# Side-chain changes in a minibinder against Treponema NAD(+) diphosphatase

The target was NAD(+) diphosphatase from Treponema.

Target sequence: MDYYIFRSKDLLVRKDSHALPDEKTWLALRESKSVCDIFSETPYAYTAALLQDGAVDENYELIPIRSYFAEHDETESARAARAKGMLAWRRTYNFCPSCASPLADDEKLSARNCTNCGAQFFPRIEPCVIVLVTKGDKLLLAKHRTRNQNIHTCIAGFIEIGESAEQAVVREVHEEVGIEIKDLRYVGSQGWPFPDQLMLGFRAEYESGDIRVQESELVEAKWFTRDALPPFPKQGSMGWRLITGVYG

Starting binder sequence: MQILGERIMKKKSGKKVKVRLLMVRRRGNIRRAKYDIYAGVMPENSNLAEHLFKLEARYEAPFNEEFKLDEKSIEKNFEEVKKVVEKLN

The two are predicted to dock like this:
Amino acid sequence: MDYYIFRSKDLLVRKDSHALPDEKTWLALRESKSVCDIFSETPYAYTAALLQDGAVDENYELIPIRSYFAEHDETESARAARAKGMLAWRRTYNFCPSCASPLADDEKLSARNCTNCGAQFFPRIEPCVIVLVTKGDKLLLAKHRTRNQNIHTCIAGFIEIGESAEQAVVREVHEEVGIEIKDLRYVGSQGWPFPDQLMLGFRAEYESGDIRVQESELVEAKWFTRDALPPFPKQGSMGWRLITGVYG
Amino acid sequence: MQILGERIMKKKSGKKVKVRLLMVRRRGNIRRAKYDIYAGVMPENSNLAEHLFKLEARYEAPFNEEFKLDEKSIEKNFEEVKKVVEKLN
Repeated sequence: MDYYIFRSKDLLVRKDSHALPDEKTWLALRESKSVCDIFSETPYAYTAALLQDGAVDENYELIPIRSYFAEHDETESARAARAKGMLAWRRTYNFCPSCASPLADDEKLSARNCTNCGAQFFPRIEPCVIVLVTKGDKLLLAKHRTRNQNIHTCIAGFIEIGESAEQAVVREVHEEVGIEIKDLRYVGSQGWPFPDQLMLGFRAEYESGDIRVQESELVEAKWFTRDALPPFPKQGSMGWRLITGVYG
Repeated sequence: MQILGERIMKKKSGKKVKVRLLMVRRRGNIRRAKYDIYAGVMPENSNLAEHLFKLEARYEAPFNEEFKLDEKSIEKNFEEVKKVVEKLN
């Protein structure tokens, strides 16, 4: 049984090993009423909860879940991502969007049912594309318009209704940076629980056009050489994998 | 939908109803979410809304499972719903 205990986006782990809490620690947290929003999925052998405000046991610390992903393989990371995503989904899917009546957990499926109209809702997954555009040995990286962010990353966006992932890649690059691309290649995907994205990773080659940034979204977009890269996303993200070429 | 709160209000007729204020995350762009506010209006002792409508208020934040609307904004949205409910027969 694995215990995934979160405060916001941070995961409770042991200071010395970054191991998950053991059953003894879990039971102590329950007895002291230090956790809420407790959720278990027996077929998946995990319990997830939110940590209440207060001091953390001196043998434990909270680390960003991104750090946990960087320290663990894809299987272990996917388990933690599921726990985080399920908690986030359950906090936001309590009432039916059709009739505003309460939702209840399905007895069998990882789903919630409307207690009035019977509509069924599954955990939300938002399909997204993320693309590294190359021009020879140069990489197209962009700085998103966010306060206190000094990181350049790949172009990314939601897949719109009716689009293929490839169409979304072409559209997002055109909308955000104003260029045309060719030779799209899918390189892999990643569940990304912030809170519920599925990131589909692509590479593409520059074809034509001059960079014209979408000012509402981007501060800048530029071509960088690998020997002069700006700060970019940490290990464990699809952006990192695309930029470094270390996928899988 | 996520619940923001519930209040008892009166229609034009003076009849009491329950108002359930709800928030829904919607797409903005990949890096920022937008949130819409809905109100369900139902008989005082019911969980079935007779009216479900969208308010004009919209909120924006970085994607985060912990986006929490502040109490001042919640009260402002209830005041907007009150104006609508007071016109119902």

All structures and binding outcomes described here were predicted by computation, not measured.

## Step 1: L48K

The L48K variant was predicted to bind far better than the starting design, and the change was kept. In a binder loop, L48 had only grazed target C99, S101 and N116, whereas K48 packed against N116. Lysine, with its flexible stem and charged tip, probably suited this polar patch better than leucine. Binder R25 lost its contact with target P195, however, and the contacts alone did not explain so large a gain.

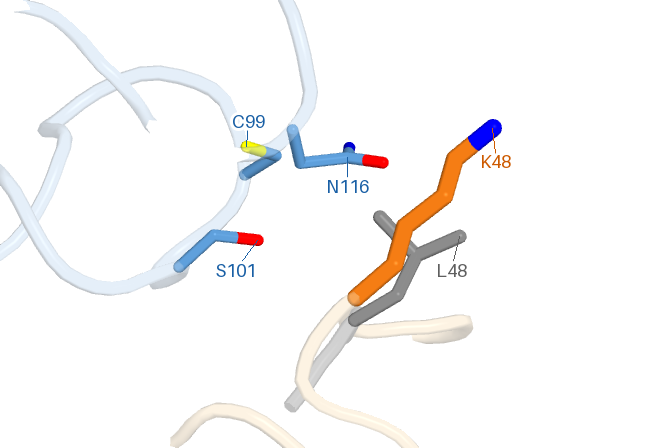
L48K beside target C99, S101 and N116, with the old side chain gray, the new one orange and target residues blue. The close-ups each come from a single predicted structure, whose polar contacts are dashed; the text goes by what most predictions agree on, which may be fewer bonds.

## Step 2: Q2M and I30V

For Q2M with I30V, computed binding showed a large loss relative to the best design so far. Binder Q2, in the first strand, lost its backbone hydrogen bond to target T92, although binder M1 gained one. Loop residue I30 had rested on target C128, A156, G157 and F158, but the shorter valine kept only F158. Reduced packing was a plausible cause, though neither change was tested alone.

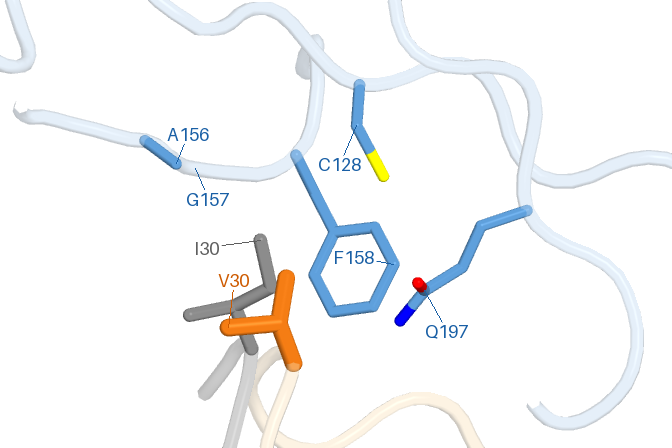
I30V with target C128, A156, G157 and F158.

## Step 3: R25H and R26K

Introducing R25H and R26K brought a steep decline in predicted binding. In the binder's second strand, R25 had formed salt bridges with target E126 and D196; histidine made only a hydrogen bond to target R124. Binder position 26 lost its faint contact with R124. Shorter and mostly uncharged, histidine seemed a poor partner for the two acids.

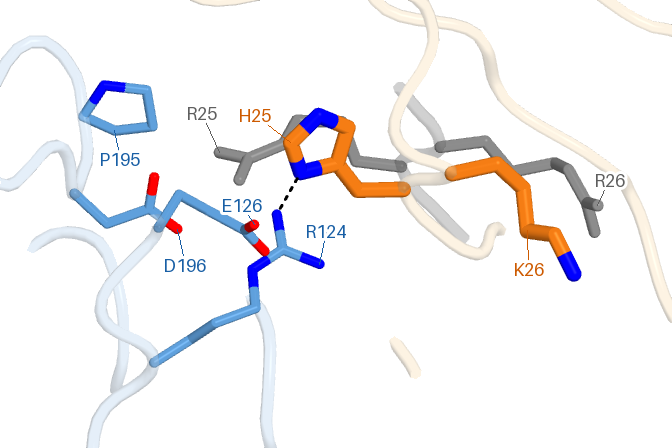
R25H and R26K with target R124, E126, P195 and D196.

## Step 4: R25I, I30R and L52F

Together, R25I, I30R and L52F were a large loss for modelled binding. The variant could not be placed reliably on the target, so its contacts were unknown. The changes removed the binder's salt-bridging R25, put a charge where I30 had packed, and enlarged a fourth-strand residue that had touched target S98. Any of these could have contributed.

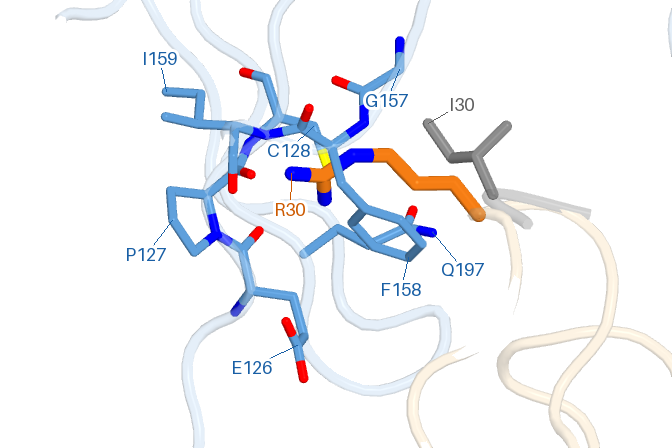
I30R laid onto the earlier design's pose, near target C128, G157 and F158.

## Step 5: R27T

With R27T, the predicted interface was worse than that of the best design so far. From its binder loop, R27 had formed a salt bridge with target E126, lain against F158 and hydrogen-bonded to the I159 backbone. Threonine instead hydrogen-bonded to target R124 and E126, and binder I30 lost contact with target A156. The new bonds apparently could not replace arginine's charge and reach.

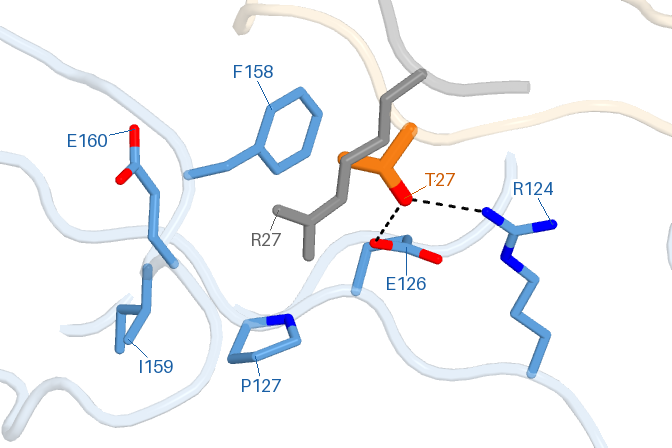
R27T with target R124, E126, F158 and I159.

## Step 6: R31W

In the prediction, R31W looked like neither a better nor a worse binder than the best design so far, and it was not kept. At this loop position, both side chains packed against target H144 and hydrogen-bonded to it. Tryptophan also reached target R147, and binder N29 gained a hydrogen bond to target T146, but the added contacts brought no evident benefit.

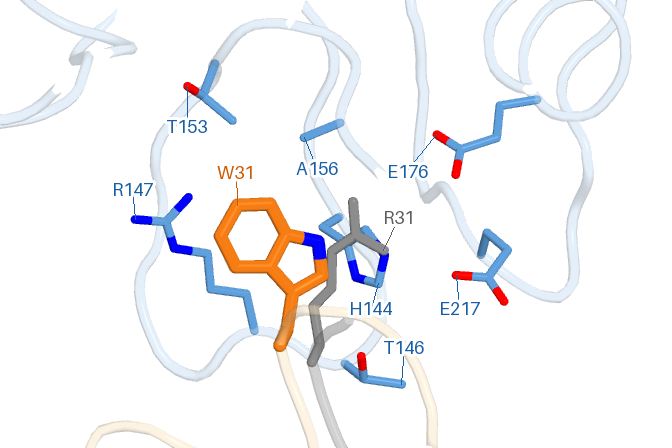
R31W with target H144, T146 and R147.

## Step 7: I30T, R31E and F63P

Computed binding for I30T, R31E and F63P fell far below that of the best design so far. No dependable bound arrangement emerged. All three binder loop residues had touched the target: I30 around A156, R31 at H144, and F63 at F158 and P195. Added polarity, a reversed charge or proline's constraint on the backbone might each have mattered.

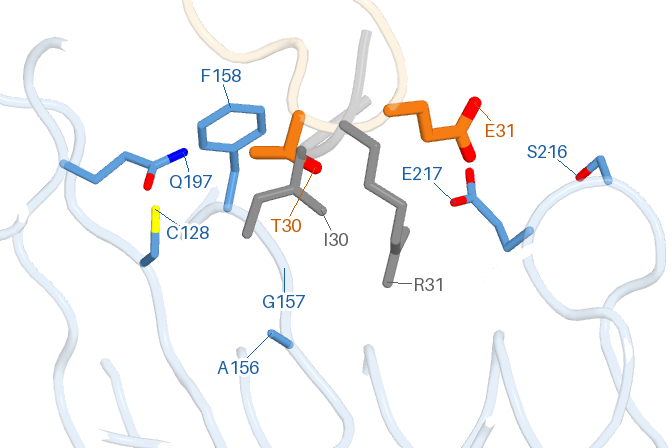
I30T and R31E laid onto the earlier design's pose, near target A156, F158 and E217.

## Step 8: I3F, R27Y and L52V

Introducing I3F, R27Y and L52V gave a sharp drop in expected binding. Binder F3 still met target F95, while the smaller V52 hardly reached target S98. Binder Y27 lay against target R124, E126, F158 and D196 and hydrogen-bonded to D196, but the E126 salt bridge and the bond to I159 were gone. As with threonine, losing arginine may have hurt, although here its share could not be separated.

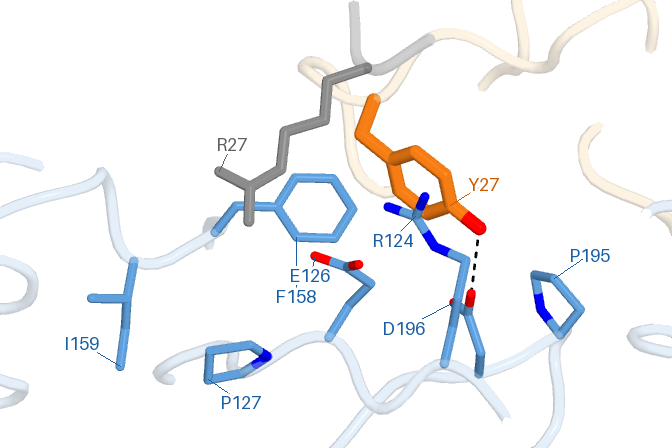
R27Y with target R124, E126, F158 and D196.

## Step 9: N29M and I30Y

The pair N29M and I30Y was a heavy loss for predicted binding, and the variant's placement was uncertain. In the binder loop, N29 had rested against target E217, an acid with little to offer methionine. Tyrosine may also have been too bulky for the space isoleucine had filled.

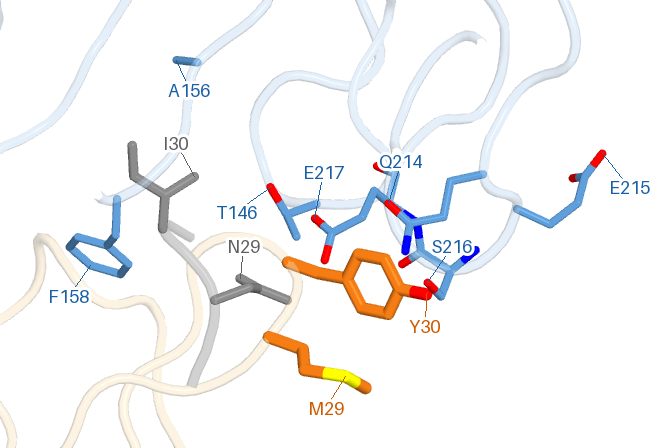
N29M and I30Y laid onto the earlier design's pose, near target A156, F158 and E217.

## Step 10: L22F, R27L and N29E

With L22F, R27L and N29E, the modelled interface was far worse than that of the best design so far. The new contacts could not be trusted. Binder L22, in the second strand, had fitted against target F95 and A100, where a ring might have been crowded. Binder L27 could form no salt bridge, and E29 risked repulsion from target E217.

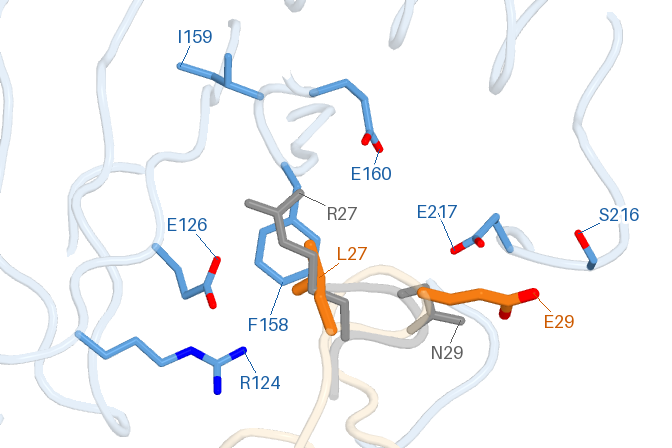
R27L and N29E laid onto the earlier design's pose, near target E126, F158 and E217.

## Step 11: N29S, I30F and A49Y

The variant carrying N29S, I30F and A49Y was predicted to be a far worse binder than the best design so far. It had no reliable position on the target. Binder loop residue A49 had shared a backbone hydrogen bond with target C99, a close approach that tyrosine might have obstructed. Extra bulk at binder position 30 and a shorter side chain at 29 were also possible causes.

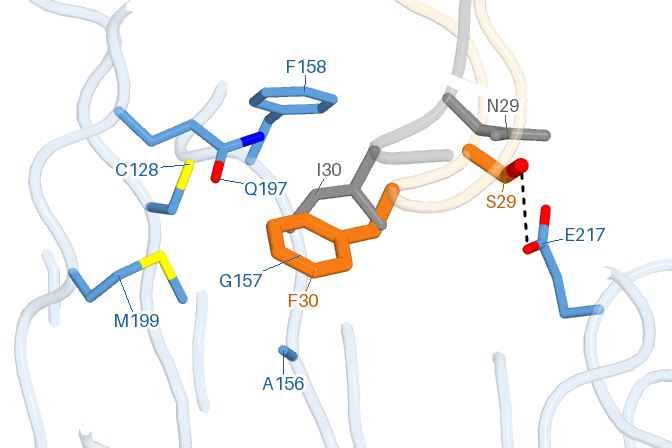
N29S and I30F with target C128, A156, F158 and E217.

## Step 12: R20K, R26K and E66H

For R20K, R26K and E66H, the result was a large loss in computed binding, with the bound arrangement left in doubt. Binder R26 and E66 had only brushed target R124 and R91, respectively. Second-strand R20 had packed against target F95 and hydrogen-bonded to the A100 backbone. Lysine kept the charge but lacked arginine's flat guanidinium group, which may have mattered there.

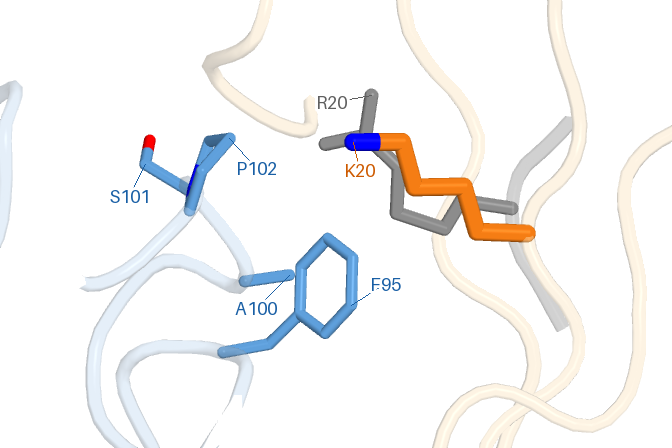
R20K with target F95, A100, S101 and P102.

## Step 13: I3L and R31Y

Introducing I3L and R31Y improved predicted binding, and both were carried forward with L48K. In the binder's first strand, L3 met target F95 as isoleucine had. Binder Y31 still lay against target H144, added packing with R147 and moved its hydrogen bond from H144 to R147. The backbone of binder I30 also gained a hydrogen bond to target Q197. Tryptophan had made similar packing without benefit, so the gain may have come from these bonds or from a better fit of L3.

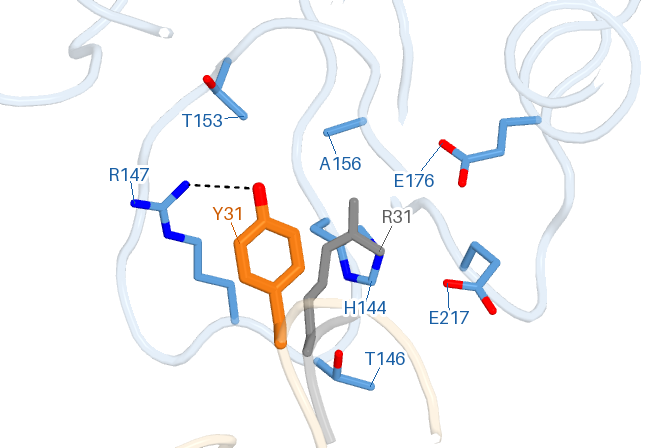
R31Y with target H144, T146 and R147.

## Step 14: V24E, R26S and F63V

Together, V24E, R26S and F63V were a gain for modelled binding, and all were kept. In the binder's second strand, position 24 went from no stable contact to grazing target Y93, while position 26 stayed at the fringe of target R124. Binder V63 packed against target F194, whereas phenylalanine had met F158 and P195. The shifted packing, or less positive charge near target R124, might have helped, but the contacts singled out no cause.

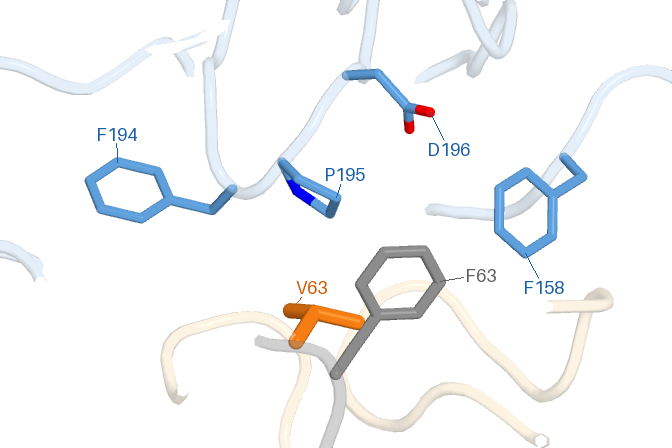
F63V with target F158, F194 and P195.

## Step 15: R25N

With R25N, the predicted interface was worse than that of the best design so far. Asparagine kept the backbone hydrogen bond to target R124 but lost the salt bridge to D196 and the packing against P195. Binder Y31 also lost its hydrogen bond to target R147. As with histidine and isoleucine, the result suggested that this position needed a long, positive side chain.

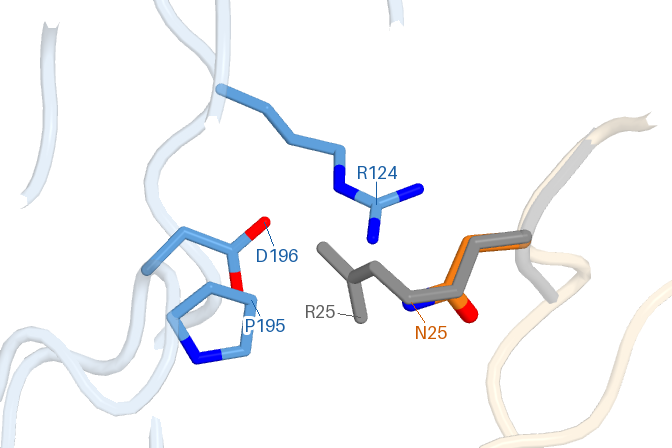
R25N with target R124, P195 and D196.

## Step 16: N47S

The N47S variant was expected to bind about as well as the best design so far, and it was not adopted. This binder loop residue lost its packing against target P102 but kept its backbone hydrogen bond to S101. The asparagine side chain therefore seemed to contribute little.

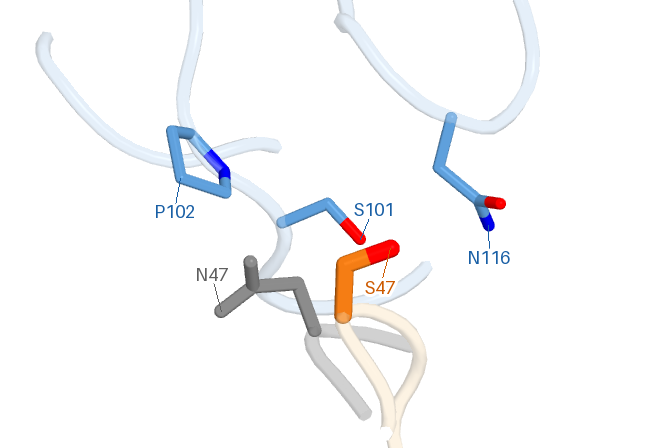
N47S with target S101, P102 and N116.

## Step 17: N64K

Computed binding for N64K was level with the best design so far, so the change was not kept. Binder loop residue N64 had lightly touched target K9 and F194. Lysine packed against F194 but brought its positive charge near target R66, and the two effects may have cancelled.

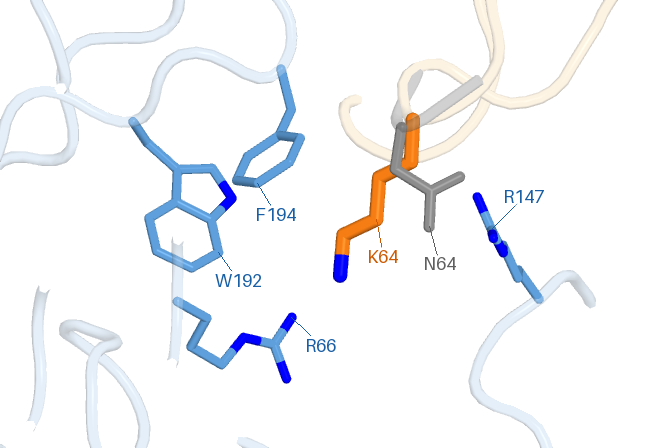
N64K with target R66 and F194.

## What the target wanted from a binder

The best design overall came from step 14. It carried I3L, V24E, R26S, R31Y, L48K and F63V, and it was predicted to bind far better than the start, with a confidently modelled interface.

Final binder sequence: MQLLGERIMKKKSGKKVKVRLLMERSRGNIYRAKYDIYAGVMPENSNKAEHLFKLEARYEAPVNEEFKLDEKSIEKNFEEVKKVVEKLN

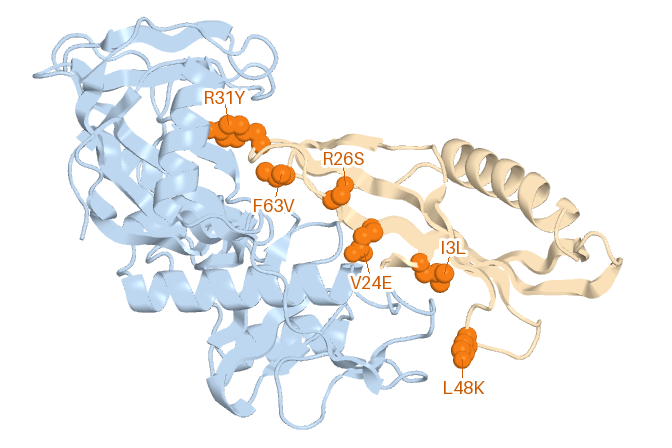
The final complex, with the target pale blue, the binder pale orange and side chains that differ from the start as orange spheres.

The predictions favored arginine at binder positions 25 and 27, reaching target D196 and E126, and lysine over leucine at 48, beside target N116. Single changes supported each of these preferences. Evidence from combined changes was less direct. It favored isoleucine at binder position 30 against target A156, G157 and F158, tyrosine at 31 against target H144 and R147, and valine at 63 against target F194.

The rest of the modelled interface lay largely around target F95, which was covered by binder L3, R20 and L22. Nearby, binder M1, Q2, N47 and A49 supplied backbone hydrogen bonds. Binder positions 47 and 64 each tolerated the one alternative tried.

The predictions disfavored neutral replacements for binder R25 or R27, even ones that made new hydrogen bonds. Every variant with a smaller, polar, charged or aromatic residue at position 30 also fared far worse, though always alongside other changes. Overall, they favored long positive side chains at the target's E126 and D196, with a closely fitting aliphatic residue beside them.